# A nanobody against a bacterial DUF2384 domain-containing protein

The surface that the nanobody covered on this bacterial DUF2384 domain-containing protein consisted of an aspartate-rich loop and neighbouring helices bearing hydrophobic and polar side chains.

Target: MAPMSRIDLVKHGVPPEALGLLAADMGITREQLYVTLGVPRATMERKVRQHRRLNQDESERVVGVARLVGQVEQMVRDSGDPDGFDAARWTASWLQRSLPALGGARPGELMDTAEGREIVSGLVAQMQSGAYA

Starting nanobody: QVQLQESGGGLVQAGGSLRLSCAASGITLSDQVVAWYRQTPGKQRERIAIIQDGGYTDYVDSVKGRFTISRDDAKNTMYLQMNSLIPEDTAVYYCNLLGEYRGRFRTFWGRGTQVTVSS

A model of the two together, with the target as the first chain:
């Protein structure tokens, strides 16, 4: 998705159906996704029931997780084996992994802020640089 | 250093079964994506089965229902159970690891084991 298209999506609001689709792609429940996003379950479930678009902050969080999945997918594609590898499921599992680079914290704990998402994105970029070694 | 050692290949008659094993050393399997590939002469290597974190598995259509990928993290070993073998399954079979290793996204290959299915 082009950067300007992501900006437009965030400004107009992500449709609430995306919550279920992203969670299903990642092999997790919507509730588990809400923990990663740092958003209240009751608020999000109400928006799902009412077919109401997410606000800008909520939308940036969803788009941020989706971008991370896309970054992992590109890393795997650059390694020469995109078929059958499920980047979304791998990302969900990796987000729960305690990392020495984070002082033992899990990357998923950082996904609820823009700065945290940039840190996590940087970790994936570092892993990708090893694909050329 | 990382080493993958396949075993369990050989000659089997059509309709028979084999169980391939792949023992890993120098790397712990528990956080890795595990796959089996096969290659026939003159063709590109084909991934036929994959098992990911959380137990998610996927297979190419030609082996679905006949082959089962699994792993035993305590033994640091992965397996491919091959049932109802047909001559078209004749190939060199490779085990493969994919994932994060020492801060890098890496792939590792075994040396391969020959499976020959006679009609």
């Amino acid at each position: 998705m082009a950067p300007m298209s992501r900006i437009d999506l965030v400004k107009h609001g992500v449709p609430p159906e995306a919550l279920g689709l992203l969670a299903a792609d990642m092999g997790i429940t919507r509730e588990q996704l809400y923990v990663t996003l740092g958003v209240p379950r009751a608020t999000m479930e109400r928006k799902v029931r009412q077919h109401r678009r997410l606000n800008q902050d909520e939308s940036e969080r969803v788009v941020g997780v989706a971008r991370l999945v896309g970054q992992v997918e590109q890393m795997v594609r650059d390694s020469g084996d995109p078929d059958g590898f499920d980047a979304a499921r791998w990302t969900a599992s990796w987000l729960q992994r305690s990392l020495p680079a984070l002082g033992g914290a899990r990357p998923g704990e950082l996904m609820d802020t823009a700065e945290g998402r940039e840190i996590v994105s940087g970790l994936v970029a570092q892993m990708q640089s090893g694909a050329y070694a | 250093q990382v080493q993958l050692q396949e075993s369990g290949g050989g000659l089997v008659q059509a309709g028979g079964s084999l169980r391939l094993s792949c023992a890993a050393s120098g790397i712990t399997l528990s956080d890795q994506v595990v796959a089996w590939y096969r290659q026939t002469p003159g063709k590109q290597r084909e991934r036929i089965a994959i098992i990911q974190d959380g137990g998610y598995t996927d297979y190419v259509d030609s082996v679905k229902g006949r082959f089962t990928i699994s792993r035993d993290d305590a033994k640091n070993t992965m397996y491919l159970q091959m049932n109802s073998l047909i001559p078209e399954d004749t190939a060199v079979y490779y085990c493969n690891l994919l994932g994060e290793y020492r801060g890098r996204f890496r792939t590792f290959w075994g040396r391969g084991t020959q499976v020959t299915v006679s009609s």

All structures and binding outcomes here were computed, not observed. Numbering runs sequentially along each chain, with no antibody scheme. Each trial mutated the template, meaning the best design so far.

## CDR3 and the helical patch

Trial 1 put valine in place of the nanobody's Phe105, and predicted affinity was much lower. This CDR3 ring had rested against the target's Met75, Val76, Trp90 and Met127, while its backbone hydrogen-bonded to that of Met127. The variant had no reliable pose. Valine was probably too short to span this hydrophobic patch.

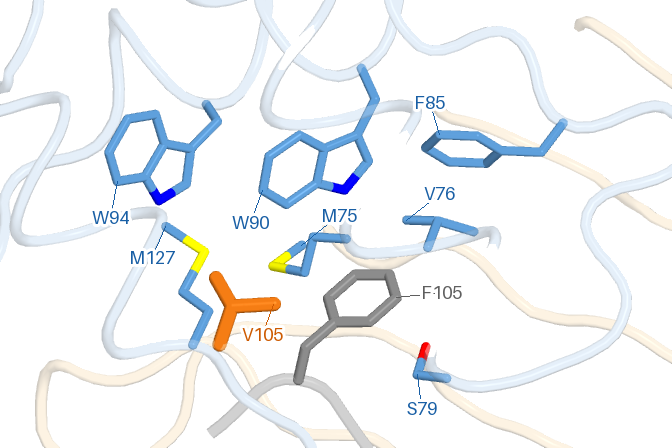
Valine (orange) in place of Phe105 (gray), with target residues in blue, including Met75, Val76, Trp90 and Met127. Dashes in these pictures mark polar contacts in a single prediction; only those that persist from model to model count as bonds in the text.

With leucine in place of Phe105, trial 2 came out far behind in the prediction, again without a dependable pose. Leucine is longer than valine and also greasy, so the patch seemed to need a broad, flat ring as well as hydrophobicity.

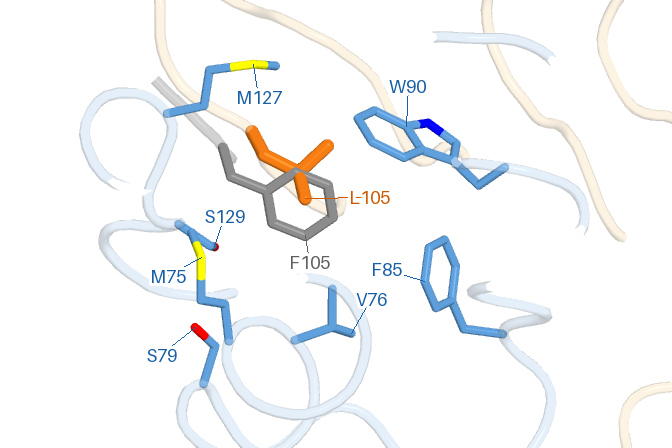
Leucine in place of Phe105, with the target's Met75, Val76, Trp90 and Met127.

## CDR1 and CDR2 along the target's loop

Trial 3 placed tyrosine at the nanobody's Gln52, and predicted affinity was lower. The CDR2 glutamine had lain against the target's Asp86 and hydrogen-bonded to its backbone. No trustworthy pose emerged, but a rigid ring may have been unable to reproduce that bond.

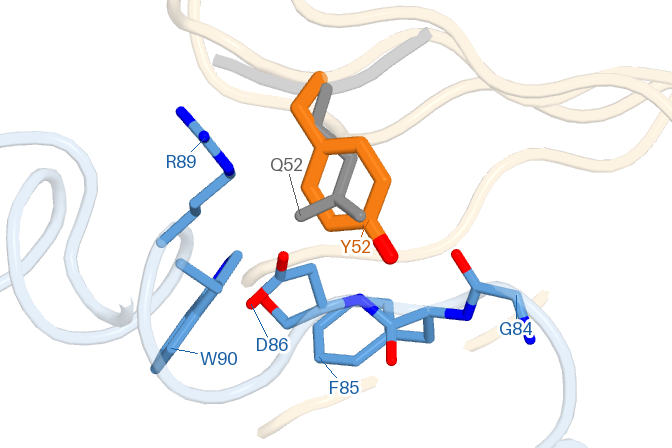
Tyrosine in place of Gln52, laid onto the template's pose near the target's Phe85, Asp86 and Arg89.

Aspartate in place of the nanobody's Val33 left trial 4 far behind in the prediction. The CDR1 valine had touched the target's Phe85, and the variant could not be placed with confidence. Burying a carboxylate against a nonpolar ring would likely cost it its water with little in return.

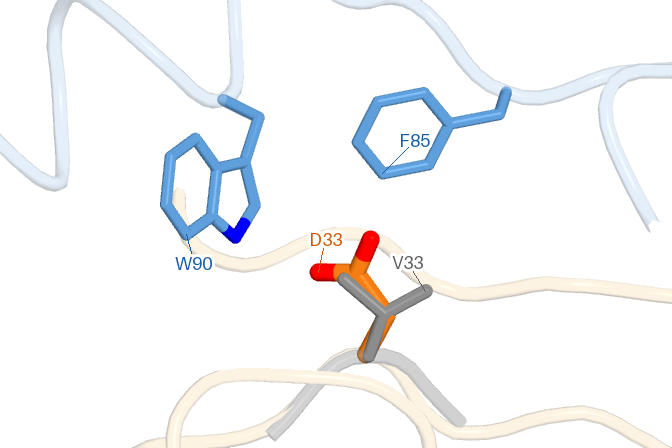
Aspartate in place of Val33, with the target's Phe85 and Trp90.

Trial 5 combined valine in place of Asp53 with glycine in place of Arg104, and predicted affinity was far lower. In CDR2, Asp53 had hydrogen-bonded to the target's Ser93; in CDR3, Arg104 had leaned on the target's Gly130. Neither replacement could offer the same interaction, but the pose was uncertain and this trial could not separate their effects.

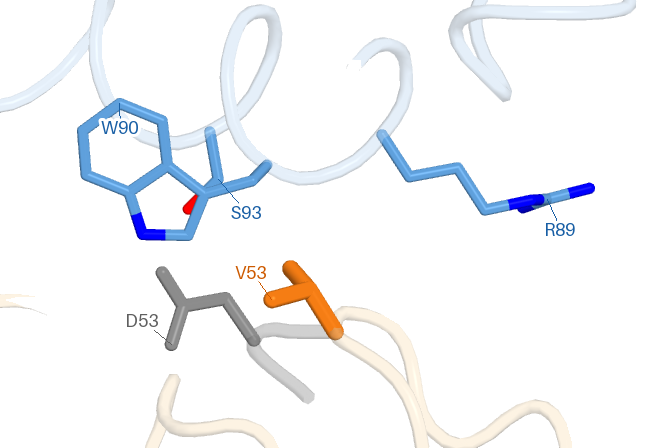
Valine in place of Asp53, with the target's Arg89, Trp90 and Ser93.

Trial 6 had glutamate in place of Gln52 and glycine in place of CDR3's Arg106. It came out far behind in the prediction, with no credible pose. Glutamate lacks glutamine's hydrogen-bond donor and would bring negative charge toward the target's Asp86. Arg106 had only grazed the target's Gly130, although glycine could have loosened CDR3. Either mutation might have contributed.

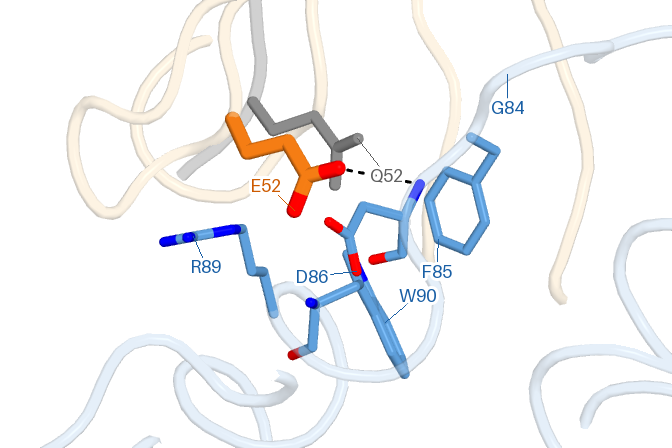
Glutamate in place of Gln52, with the target's Gly84, Asp86 and Arg89.

## The nanobody against the helices and the loop's edge

For histidine in place of Phe105, in trial 7, predicted affinity was much lower. No pose was well defined. Histidine is flat and aromatic, but smaller and more polar than phenylalanine. Together with valine and leucine, it suggested that the patch around the target's Met75 and Val76 needed size, flatness and hydrophobicity at once.

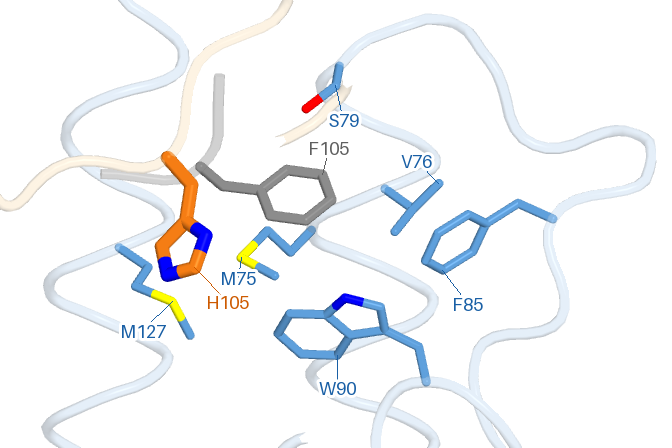
Histidine in place of Phe105, laid onto the template's pose near the target's Met75, Val76 and Met127.

Trial 8 tested valine in place of Asp53 alone and came out behind in the prediction. Valine still touched the target's Ser93 but could not hydrogen-bond to it. The nanobody's Gln52 gained a bond to the target's Gly84 backbone, apparently too little compensation in this template. The setback was milder than in trial 5, implying that glycine at 104 had added to that loss.

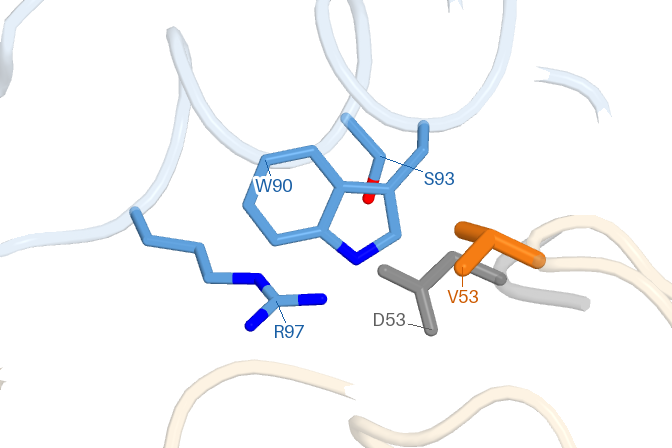
Valine in place of Asp53, with the target's Trp90, Ser93 and Arg97.

Arginine in place of Gln52, in trial 9, gave a far lower predicted affinity. The pose was unreliable, even though a positive charge might seem suited to the target's Asp86. With aromatic, acidic and basic replacements all behind, the site appeared to suit a modest, neutral amide that could bond to the backbone.

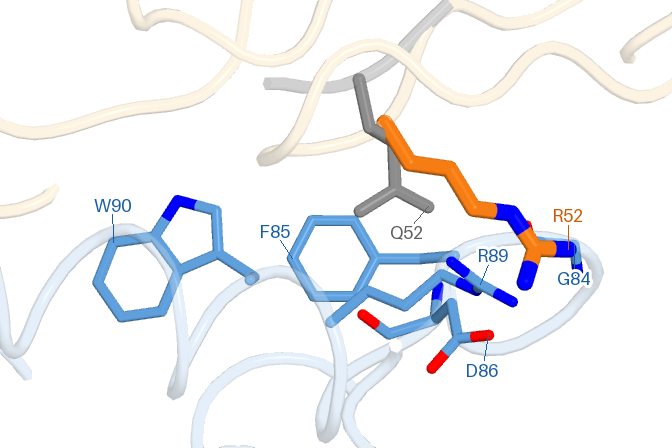
Arginine in place of Gln52, laid onto the template's pose near the target's Phe85, Asp86 and Arg89.

Trial 10 put aspartate in place of the nanobody's Gly54, and predicted affinity was higher. This CDR2 glycine had made no stable contact, whereas aspartate lay against the target's Arg89 and formed a salt bridge with it. The new charge pair presumably outweighed the accompanying loss of contact between the nanobody's Asp53 and the target's Ser93. This variant became the template.

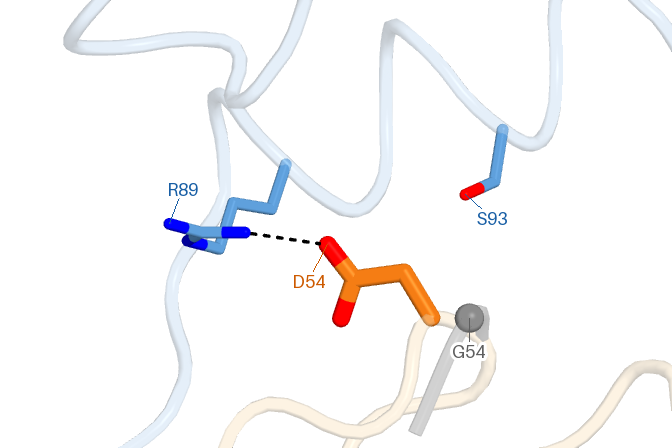
Aspartate in place of Gly54, with the target's Arg89 and Ser93.

## CDR3 and the framework side of the interface

With lysine in place of CDR3's Leu98, trial 11 came out ahead in the prediction. Leucine had contacted the target's Phe85. Lysine kept that contact, added a salt bridge to Asp81 and hydrogen-bonded to the Asp83 backbone. Its hydrocarbon stem and charged tip seemed well matched to an aromatic ring among acids.

In the nanobody's framework, Tyr37 gained hydrogen bonds to the target's Asp83, and Arg47 exchanged its bond to that residue's backbone for a salt bridge. The nanobody's Phe105 lost touch with the target's Trp90. Lys98 joined Asp54 in the template.

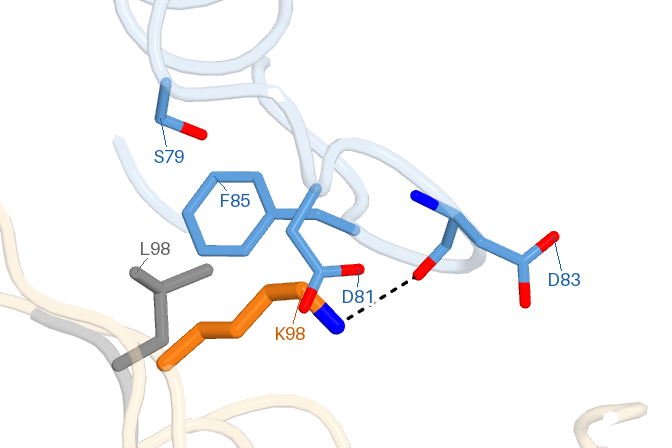
Lysine in place of Leu98, with the target's Asp81, Asp83 and Phe85.

Trial 12 placed isoleucine at both Glu100 and Arg106 in CDR3, and predicted affinity was about the same. Glu100 had begun with a salt bridge to the target's Arg97, but in this template it simply rested on Met127. Isoleucine kept that contact and added the target's Trp90, while position 106 lost its faint touch on Gly130. The extra hydrophobic contact brought no evident net gain, and the template stayed.

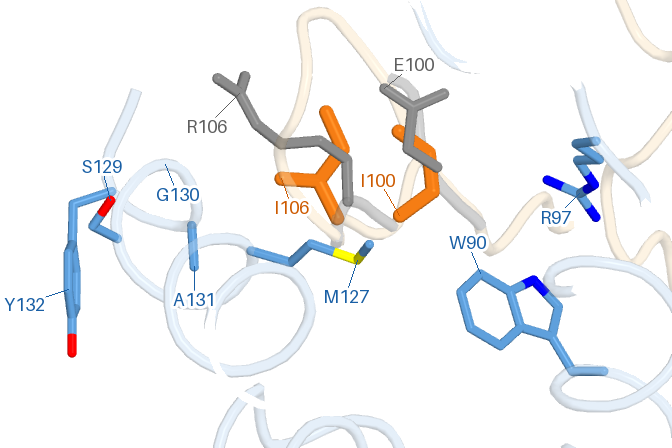
Isoleucine in place of Glu100 and Arg106, with the target's Trp90, Met127 and Gly130.

Lysine in place of CDR2's Ile50, with proline in place of Arg106, put trial 13 behind in the prediction. Lysine kept isoleucine's contact with the target's Gly84 and bonded to its backbone, but the nanobody's Gln52 lost its own bond there. The nanobody's Asp31 also lost a hydrogen bond to the target's Arg97, although Asp53 regained Ser93 and Phe105 regained Trp90. Proline made no lasting contact. A partly buried charge or a constrained CDR3 could each explain the loss, and neither mutation was kept.

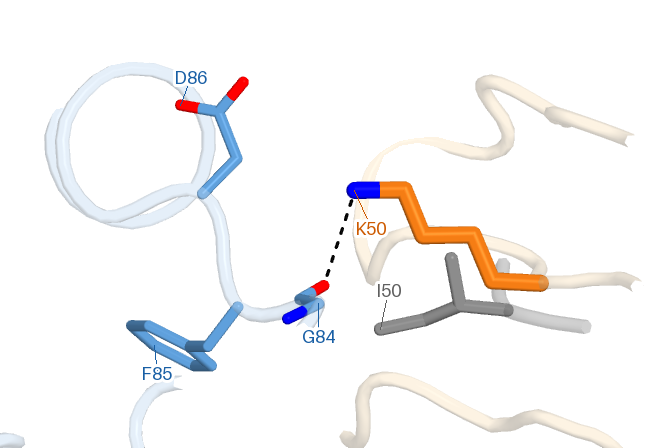
Lysine in place of Ile50, with the target's Gly84, Phe85 and Asp86.

Trial 14 used leucine in place of Ile50 and glutamine in place of Arg106, and came out roughly level in the prediction. Leucine touched the target's Phe85 as well as Gly84, while glutamine found no steady partner. The nanobody's Tyr37 switched its hydrogen bonding from the target's Asp83 to Asp81. These looked like even exchanges, and the template was unchanged.

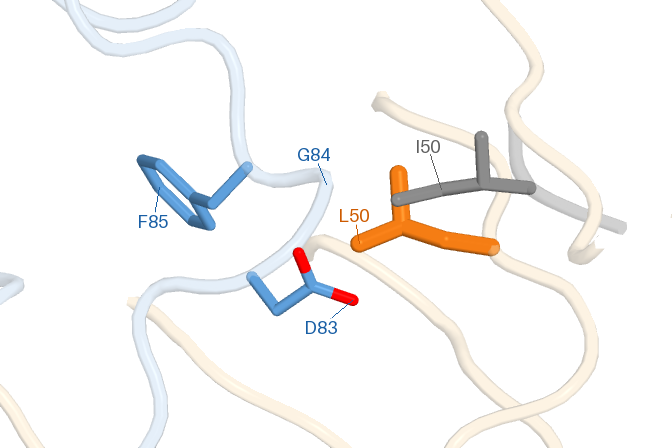
Leucine in place of Ile50, with the target's Asp83, Gly84 and Phe85.

In trial 15, valine took the place of Asp53 and glutamate that of CDR3's Thr107, and predicted affinity was higher. By then Asp53 lay against the target's Trp90 and formed a salt bridge with Arg97. Valine gave up that bridge and nestled against Trp90 and Ser93. Unlike in trial 8, it had no Ser93 hydrogen bond to lose, which may have made it easier to accommodate.

Thr107 had touched the target's Asp81, and glutamate brought a like charge close to it, normally a penalty. The contacts therefore did not clearly explain the gain, and neither mutation could be credited alone. Both were carried forward.

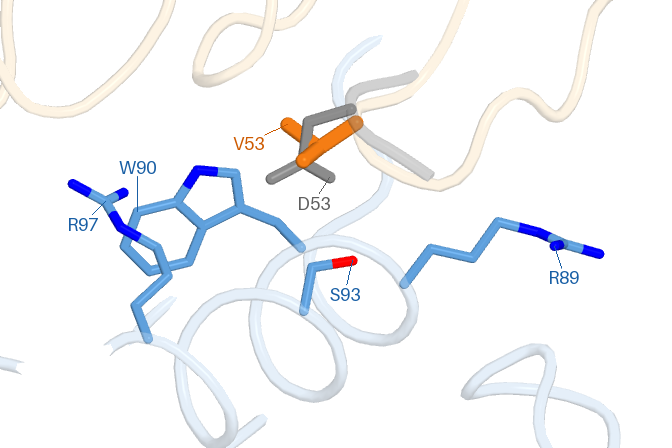
Valine in place of Asp53, with the target's Arg89, Trp90, Ser93 and Arg97.

## The whole interface

The best design overall carried Val53, Asp54, Lys98 and Glu107. Its predicted affinity was far higher than the starting nanobody's, and its interface was modelled with confidence.

Final nanobody: QVQLQESGGGLVQAGGSLRLSCAASGITLSDQVVAWYRQTPGKQRERIAIIQVDGYTDYVDSVKGRFTISRDDAKNTMYLQMNSLIPEDTAVYYCNLKGEYRGRFREFWGRGTQVTVSS

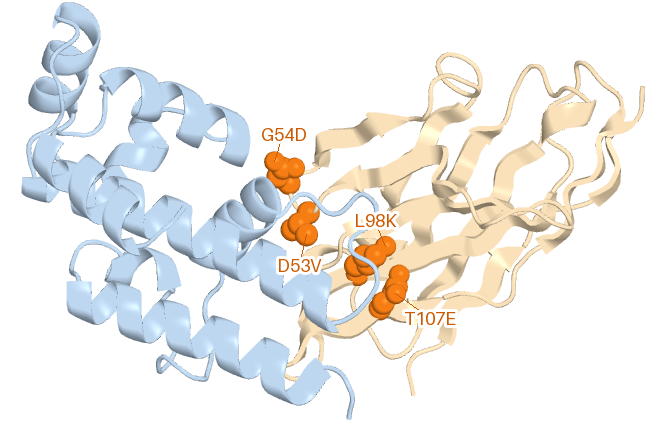
The final complex, with the target pale blue, the nanobody pale orange and the side chains that differ from the start as orange spheres.

The predictions favored a large, nonpolar ring at nanobody position 105 against the target's Met75 and Val76, a hydrophobic residue at 33 against Phe85, and glutamine at 52 for the loop backbone. They also favored complementary charges: aspartate at 54 facing the target's Arg89, and lysine at 98 beside its acidic loop, where the framework's Tyr37 and Arg47 held Asp83. Position 50 accepted isoleucine or leucine, 100 and 106 showed some latitude, and valine at 53 depended on its context.

The predictions argued against smaller or more polar residues at 105, an acid at 33, and bulky or charged residues at 52. Less directly, they cautioned against glycine at 104 and against pairing lysine at 50 with proline at 106.